The target is a bacterial HTH arsR-type domain-containing protein: MRDLLAITKALGDENRLRALGLLEGRELCLCQIIEVLALAPSTVSRHMAILHQARLVESRKQGRWAYFRLADVDSRAGKASKTDAPPAEAGPALALVLASLKSSTQGKTDQKQLKQVLKLEPEELCRQQSCRSGCA

The starting design is a 71-residue minibinder: GPAIIAKILARLDGLSPGQKERFLRRLEPYFNYGDYDSEEELDLALQIFLDSPNFDFFVERFLEQEAAAAN

Co-folded model of the target and the binder:
């Protein structure tokens, strides 16, 4: 019940659904997600926290970079920590969201914008965002 | 919570209490408790930002502004 409640909360916002769509088949850093969503960094950070708490996304840190990806619902390769494993509902929830976005105008627009964002150097993108979101 | 605040302030070692206070005010959007359902959600959202290059550039920009104001 608790896992399902976290998932239903996570899915109850259009921008969180958009973020899940961006992560289909790839990893993205926070800056790239901020750029496509065009929301304040603090808002996107909250959205990613909610998705992470629902265990619909995972994060990995490599150096100074945190990368987000969709939860690995197919195989956990016998890893020891069951508290890190995605809930049984995560796979069906992700499948529902991704299918819905594929046919939506917003999902298609986001994929076009993401293609442009992926051409940019991530470090420069992050620096520009720190200036635009109220740095002065 | 308090552990997150201590982590932030460690990045500002050498600044005056007034400078640290001004820095924390600029982080106020991340501390709008009304936006979060729990302290755990707030802590994770803030940790996500702290673990990003966005935070590094945010600190850099703040220090540039403080240095300019001192001149």
């Amino acid at each position: 019940m608790r896992d399902l409640l976290a998932i239903t909360k996570a899915l109850g916002d259009e921008n969180r659904l958009r973020a899940l769509g961006l992560l289909e088949g790839r990893e993205l850093c926070l800056c790239q997600i901020i750029e496509v969503l065009a929301l304040a960094p603090s808002t996107v950070s909250r959205h990613m926290a909610i998705l992470h708490q629902a265990r619909l996304v995972e994060s990995r840190k490599q150096g100074r970079w945190a990368y987000f990806r969709l939860a690995d619902v197919d195989s956990r390769a016998g890893k020891a920590s069951k508290t890190d494993a995605p809930p049984a509902e995560a796979g069906p929830a992700l499948a529902l969201v991704l299918a819905s976005l594929k046919s939506s105008t917003q999902g298609k627009t986001d994929q076009k914008q993401l293609k442009q964002v992926l051409k940019l150097e991530p470090e420069e993108l992050c620096r520009q965002q720190s200036c635009r979101s109220g740095c002065a | 919570g308090p552990a997150i605040i201590a982590k932030i302030l460690a990045r500002l070692d050498g600044l005056s209490p007034g400078q640290k206070e001004r820095f924390l005010r600029r982080l106020e959007p991340y501390f709008n408790y009304g936006d979060y359902d729990s302290e755990e959600e707030l802590d994770l959202a803030l940790q996500i930002f702290l673990d990003s290059p966005n935070f590094d550039f945010f600190v850099e920009r703040f220090l540039e502004q403080e240095a300019a104001a001192a001149n």

The site is largely helical. The binder's third helix lies along the target's Ser45 to Gln53, with Lys9 to one side and strand residues Lys61 and Phe68 nearby. Its fourth helix meets the target's cysteine-rich C-terminal region, from Glu123 onward. All structures and binding effects described here are computed, not measured.

## Trial 1: Phe57→Tyr

Per the model, Phe57→Tyr probably leaves affinity about unchanged. In the fourth helix, the original ring rests against the target's Glu123, Cys126 and Arg127. Tyrosine keeps those contacts and hydrogen-bonds to Glu123, but a bond that competes with water may bring little net gain. Phenylalanine stays.

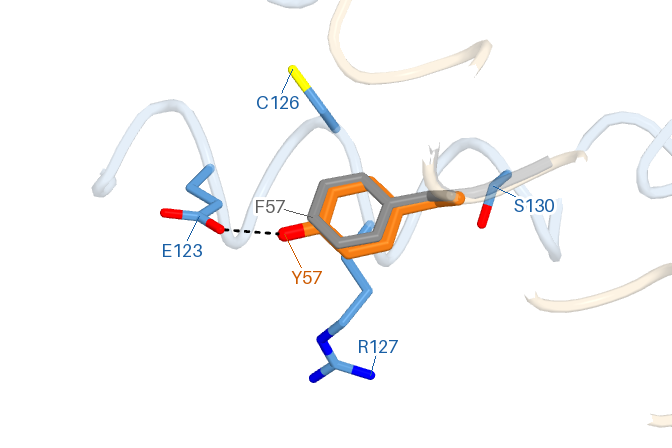
Phe57→Tyr, with the old side chain gray, the new one orange, and target residues Glu123, Cys126, Arg127 and Ser130 blue. Here and below, any dashes link polar atoms that lie close in one sampled model; only those that persist from model to model count as bonds in the text.

## Trial 2: Glu41→Lys

Judged against the best design so far, the Glu41→Lys variant has a far looser predicted hold. This third-helix glutamate forms salt bridges with the target's Lys9 and Arg46 and lies against Ile50 and Gln53. With lysine, the model cannot place the binder reliably, presumably because repulsion replaces attraction. The edit is dropped.

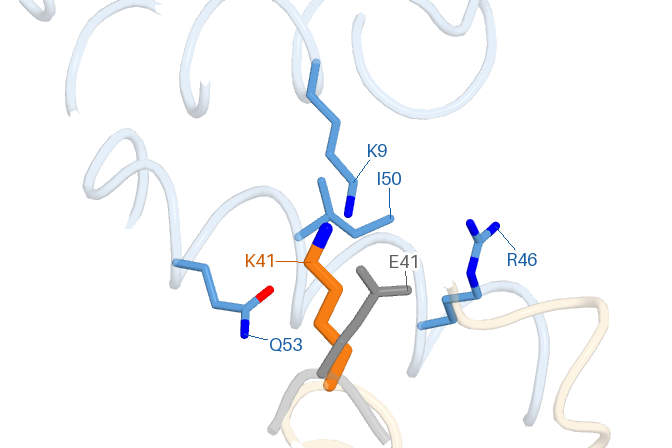
Glu41→Lys laid onto the earlier pose, with target Lys9, Arg46, Ile50 and Gln53.

## Trial 3: Tyr36→Ile

Modelled binding moves downward after Tyr36→Ile. The loop tyrosine leans on the target's Arg46, while isoleucine touches both Arg46 and Ile50. Other contacts appear near the target's Ser42, though the binder's Asp51 loses packing with target Lys61. A flat ring may suit arginine better than a branched chain does, so tyrosine remains.

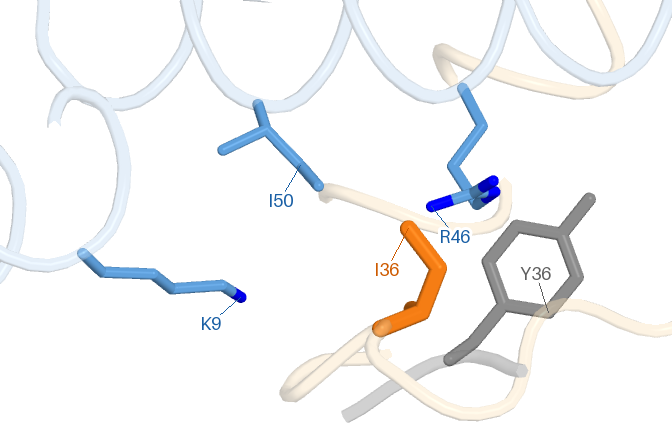
Tyr36→Ile beside target Lys9, Arg46 and Ile50.

## Trial 4: Tyr30→Phe

With Tyr30→Phe, the binder is expected to bind more tightly. In the second helix, tyrosine touches the target's Pro41 and Ser42. Phenylalanine retains only Ser42, and the binder's Arg61 loses touch with target Cys135. These contacts do not explain the gain, but this becomes the best design so far.

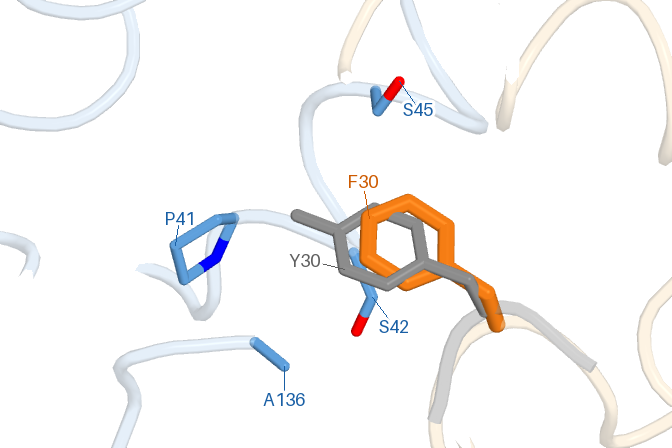
Tyr30→Phe near target Pro41, Ser42, Ser45 and Ala136.

## Trial 5: Phe57→Leu

With Phe57→Leu in place, the predictions suggest better binding. Leucine keeps contact with the target's Cys126 and Arg127 and trades Glu123 for Ser130. The binder's Glu60 gains a salt bridge to Arg127, while its Asn54 and Arg61 hydrogen-bond to the target's Cys31 backbone and Ser130, respectively. A side chain smaller than either aromatic may let the fourth helix settle more closely. Leu57 is carried forward alongside Phe30.

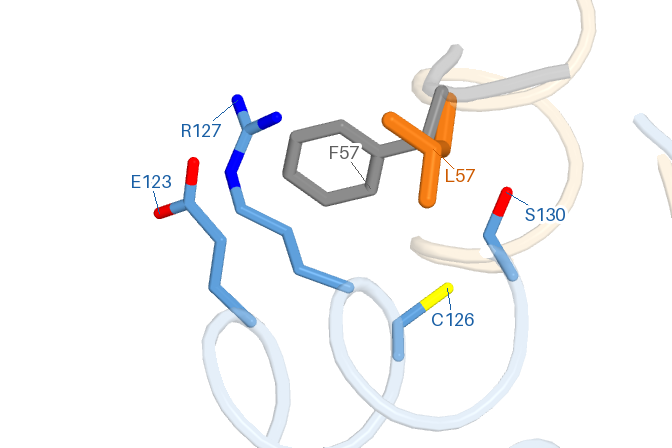
Phe57→Leu among target Glu123, Cys126, Arg127 and Ser130.

## Trial 6: Asp37→Leu

According to the model, Asp37→Leu probably lowers affinity sharply. The loop aspartate forms a salt bridge with the target's Lys9, and without it no dependable binding arrangement emerges. Leucine cannot pair with that charge, and it may also disturb the loop leading into the third helix. Aspartate is kept.

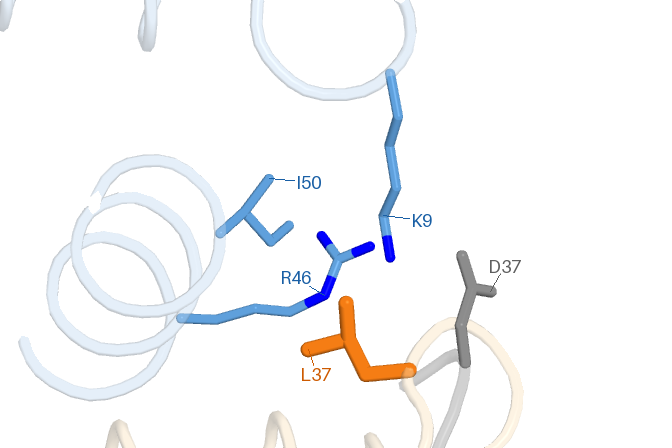
Asp37→Leu superposed on the earlier pose, with target Lys9, Arg46 and Ile50.

## Trial 7: Ile48→Gln

Compared with the best design so far, Ile48→Gln gives a much looser predicted grip. This third-helix isoleucine nestles among the target's Leu30, Ser45, Met48, Ala49 and Phe68, a mostly nonpolar pocket. The glutamine variant's placement is uncertain, probably because an amide buried there would give up water and find few partners. Isoleucine stays.

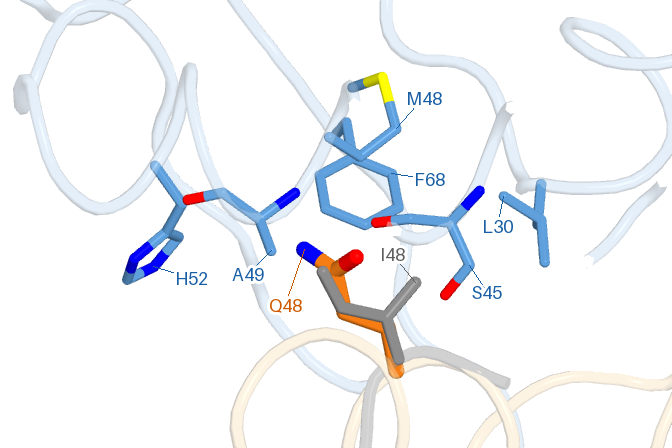
Ile48→Gln overlaid on the earlier pose, with target Leu30, Ser45, Met48, Ala49, His52 and Phe68.

## Trial 8: Phe58→Tyr

After Phe58→Tyr, modelled binding moves neither appreciably up nor down. In this design the fourth-helix phenylalanine has no consistent contact with the target, and tyrosine only grazes its Pro41. The hydroxyl seems to have little to engage, and the edit is not retained.

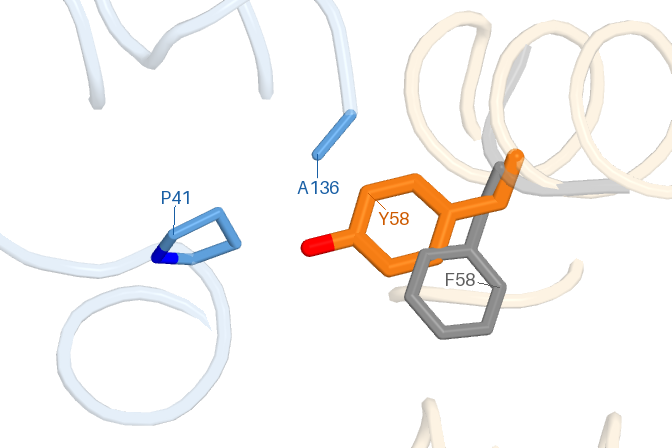
Phe58→Tyr near target Pro41 and Ala136.

## Trial 9: Glu41→Ile

With Glu41→Ile, the binder is expected to bind far less tightly. Isoleucine still meets the target's Ile50 and Gln53 and adds Ala49, but the salt bridges to Lys9 and Arg46 vanish. The binder's Asp37 also loses Lys9, and its Asp35 loses a backbone hydrogen bond to Arg46. Nonpolar contact apparently cannot replace this polar network, so glutamate stays.

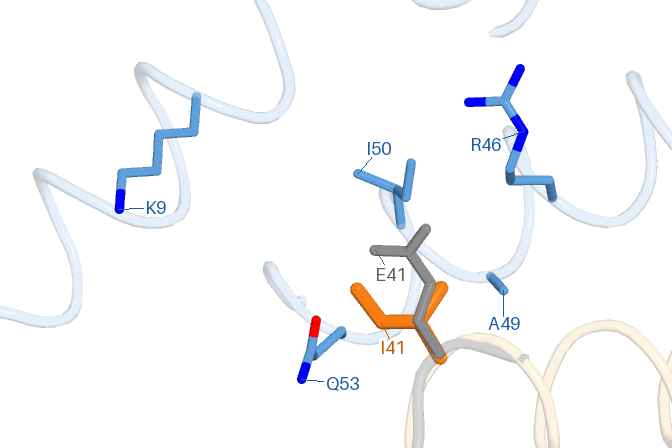
Glu41→Ile with target Lys9, Arg46, Ala49, Ile50 and Gln53.

## Trial 10: Arg61→Val

Arg61→Val looks much worse for binding in the model. This fourth-helix arginine hydrogen-bonds to the target's Ser130 but also sits near the like charge of Arg127. Valine removes that repulsion, yet merely touches Ser130. The whole binder shifts, bringing its Arg26 and Pro29 against the target's tail and breaking its Asp35 backbone bond to target Arg46. The long polar side chain may help position the binder, and it is retained.

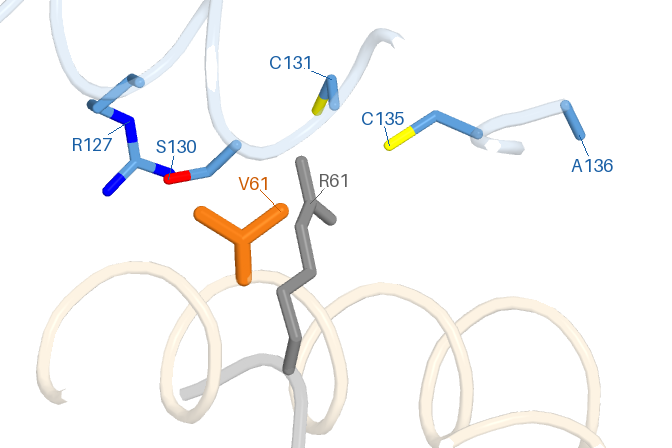
Arg61→Val with target Arg127, Ser130, Cys131, Cys135 and Ala136.

## Trial 11: Glu41→Tyr

The model indicates that Glu41→Tyr probably reduces affinity greatly. The ring preserves contact with the target's Ile50 and Gln53 but forfeits the salt bridges to Lys9 and Arg46, and the binder's Asp35 again loses its backbone bond to Arg46. As with isoleucine, the missing charge is the likely cause. The edit is discarded.

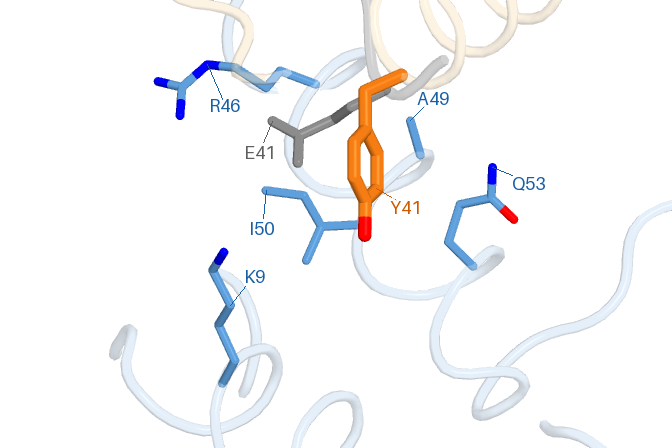
Glu41→Tyr beside target Lys9, Arg46, Ala49, Ile50 and Gln53.

## Trial 12: Ala45→Ser

Set against the best design so far, the Ala45→Ser variant's predicted hold is about the same. This third-helix alanine touches the target's Ser45 and hydrogen-bonds to it through its own backbone. Serine keeps that bond and adds others to the target's Ser45 and Arg46 backbone. They may only repay the cost of taking the hydroxyl out of water, and alanine remains.

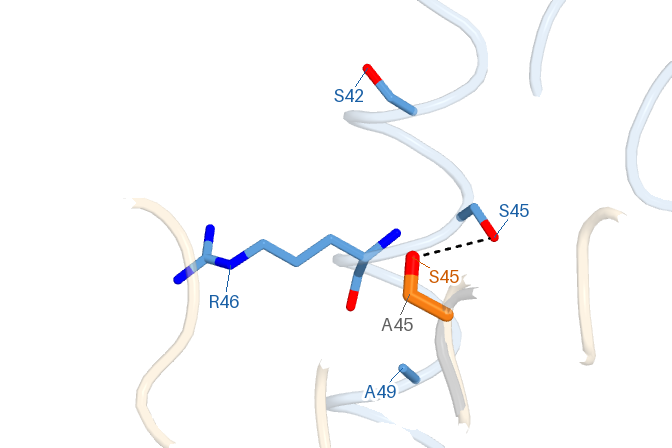
The binder's Ala45→Ser facing target Ser42, Ser45, Arg46 and Ala49.

## Trial 13: Glu41→Asp

Following Glu41→Asp, computed binding moves downward. Aspartate hydrogen-bonds to the target's Gln53 but loses the Ile50 contact and the salt bridges to Lys9 and Arg46. The setback is smaller than with lysine, isoleucine or tyrosine, which suggests that negative charge helps but also needs glutamate's reach. Glu41 stays.

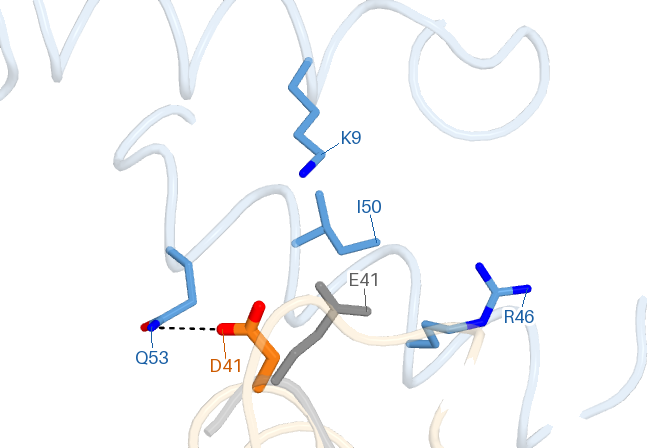
Glu41→Asp with target Lys9, Arg46, Ile50 and Gln53.

## Trial 14: Asp51→Ser

With Asp51→Ser, the binder is expected to bind about as tightly as before. At the end of the third helix, serine gives up aspartate's salt bridge to the target's Lys61 but preserves the backbone-to-backbone hydrogen bond with Ala66. This charge pair seems to contribute little, perhaps because water screens it. The edit is not carried forward.

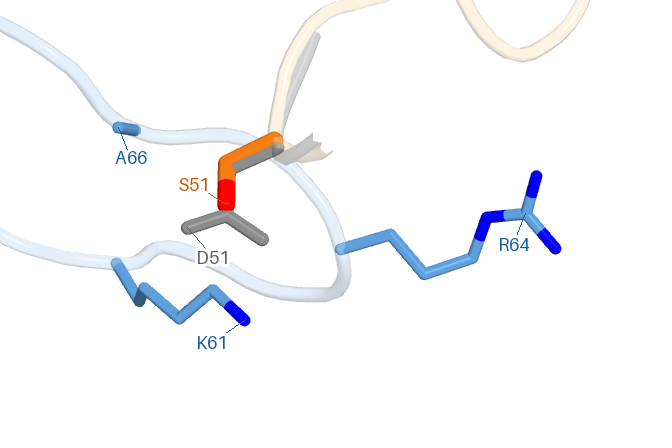
Asp51→Ser near target Lys61, Arg64 and Ala66.

## Trial 15: Phe30→Tyr

With Phe30→Tyr in place, the model suggests better binding. Phenylalanine rests against the target's Pro41 and Ser42. Tyrosine instead bonds to Ser42 through its backbone, hydrogen-bonds to the Ser133 backbone and touches Ala136. The binder's Phe31 and Phe49 also gain contacts, with target Ser42 and with Ser45 and Ala136, respectively.

This becomes the best design so far, although it reverses trial 4. Leu57 has arrived in between and may help the target's tail meet the hydroxyl, but variability in the predictions could also account for the reversal.

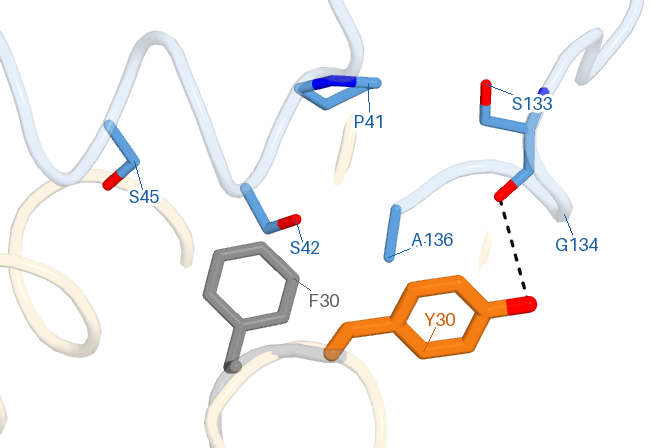
Phe30→Tyr with target Pro41, Ser42, Ser45, Ser133, Gly134 and Ala136.

## Trial 16: Leu44→Phe

Per the model, Leu44→Phe probably lowers affinity. Both side chains reach from the third helix to the target's Ala49 and His52, so the ring gains no new partner. Meanwhile the binder's Phe49 loses its backbone bond to target Ser45, and its Arg61 loses contact with Cys135. The extra bulk may nudge the helix out of place, and leucine stays.

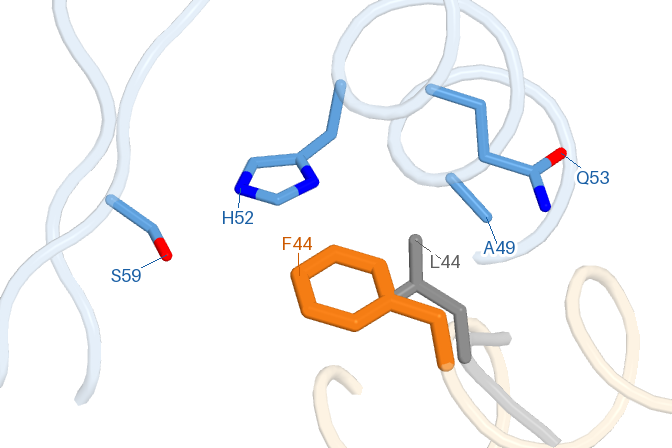
Leu44→Phe beside target Ala49, His52, Gln53 and Ser59.

## The final design

The best design overall comes from trial 15: GPAIIAKILARLDGLSPGQKERFLRRLEPYFNYGDYDSEEELDLALQIFLDSPNFDLFVERFLEQEAAAAN

It is predicted to bind far better than the starting design, with a confidently modelled interface. Since position 30 has returned to tyrosine, the only net edit is Phe57→Leu. That leucine now lies against the target's Cys126, Cys131 and Cys135.

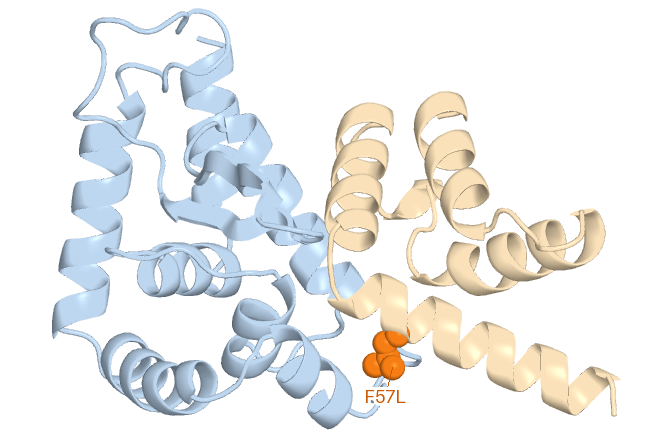
The final complex, with the target pale blue, the binder pale orange and the side chain that differs from the start as orange spheres.

## What this target wants

The predictions favor acidic residues facing the target's Lys9 and Arg46: aspartate at binder position 37 and glutamate, with its longer reach, at 41. They also favor a nonpolar residue, here Ile48, in the pocket lined by the target's Leu30, Met48 and Phe68.

Around these anchors, the model prefers leucine to aromatic rings at binder position 57, and leucine to phenylalanine at 44. It prefers tyrosine to isoleucine at 36, against the target's Arg46, and arginine to valine at 61. Tyrosine is favored at 30 once Leu57 is present, though that preference is less certain.

Extra hydroxyls at binder positions 45, 57 and 58 bring no predicted benefit, and the salt bridge from 51 appears dispensable. Above all, the predictions argue against removing or reversing the charge that faces the target's Lys9 and Arg46, putting a polar amide into its nonpolar pocket, or cutting the binder's Arg61 back to a short hydrophobic side chain.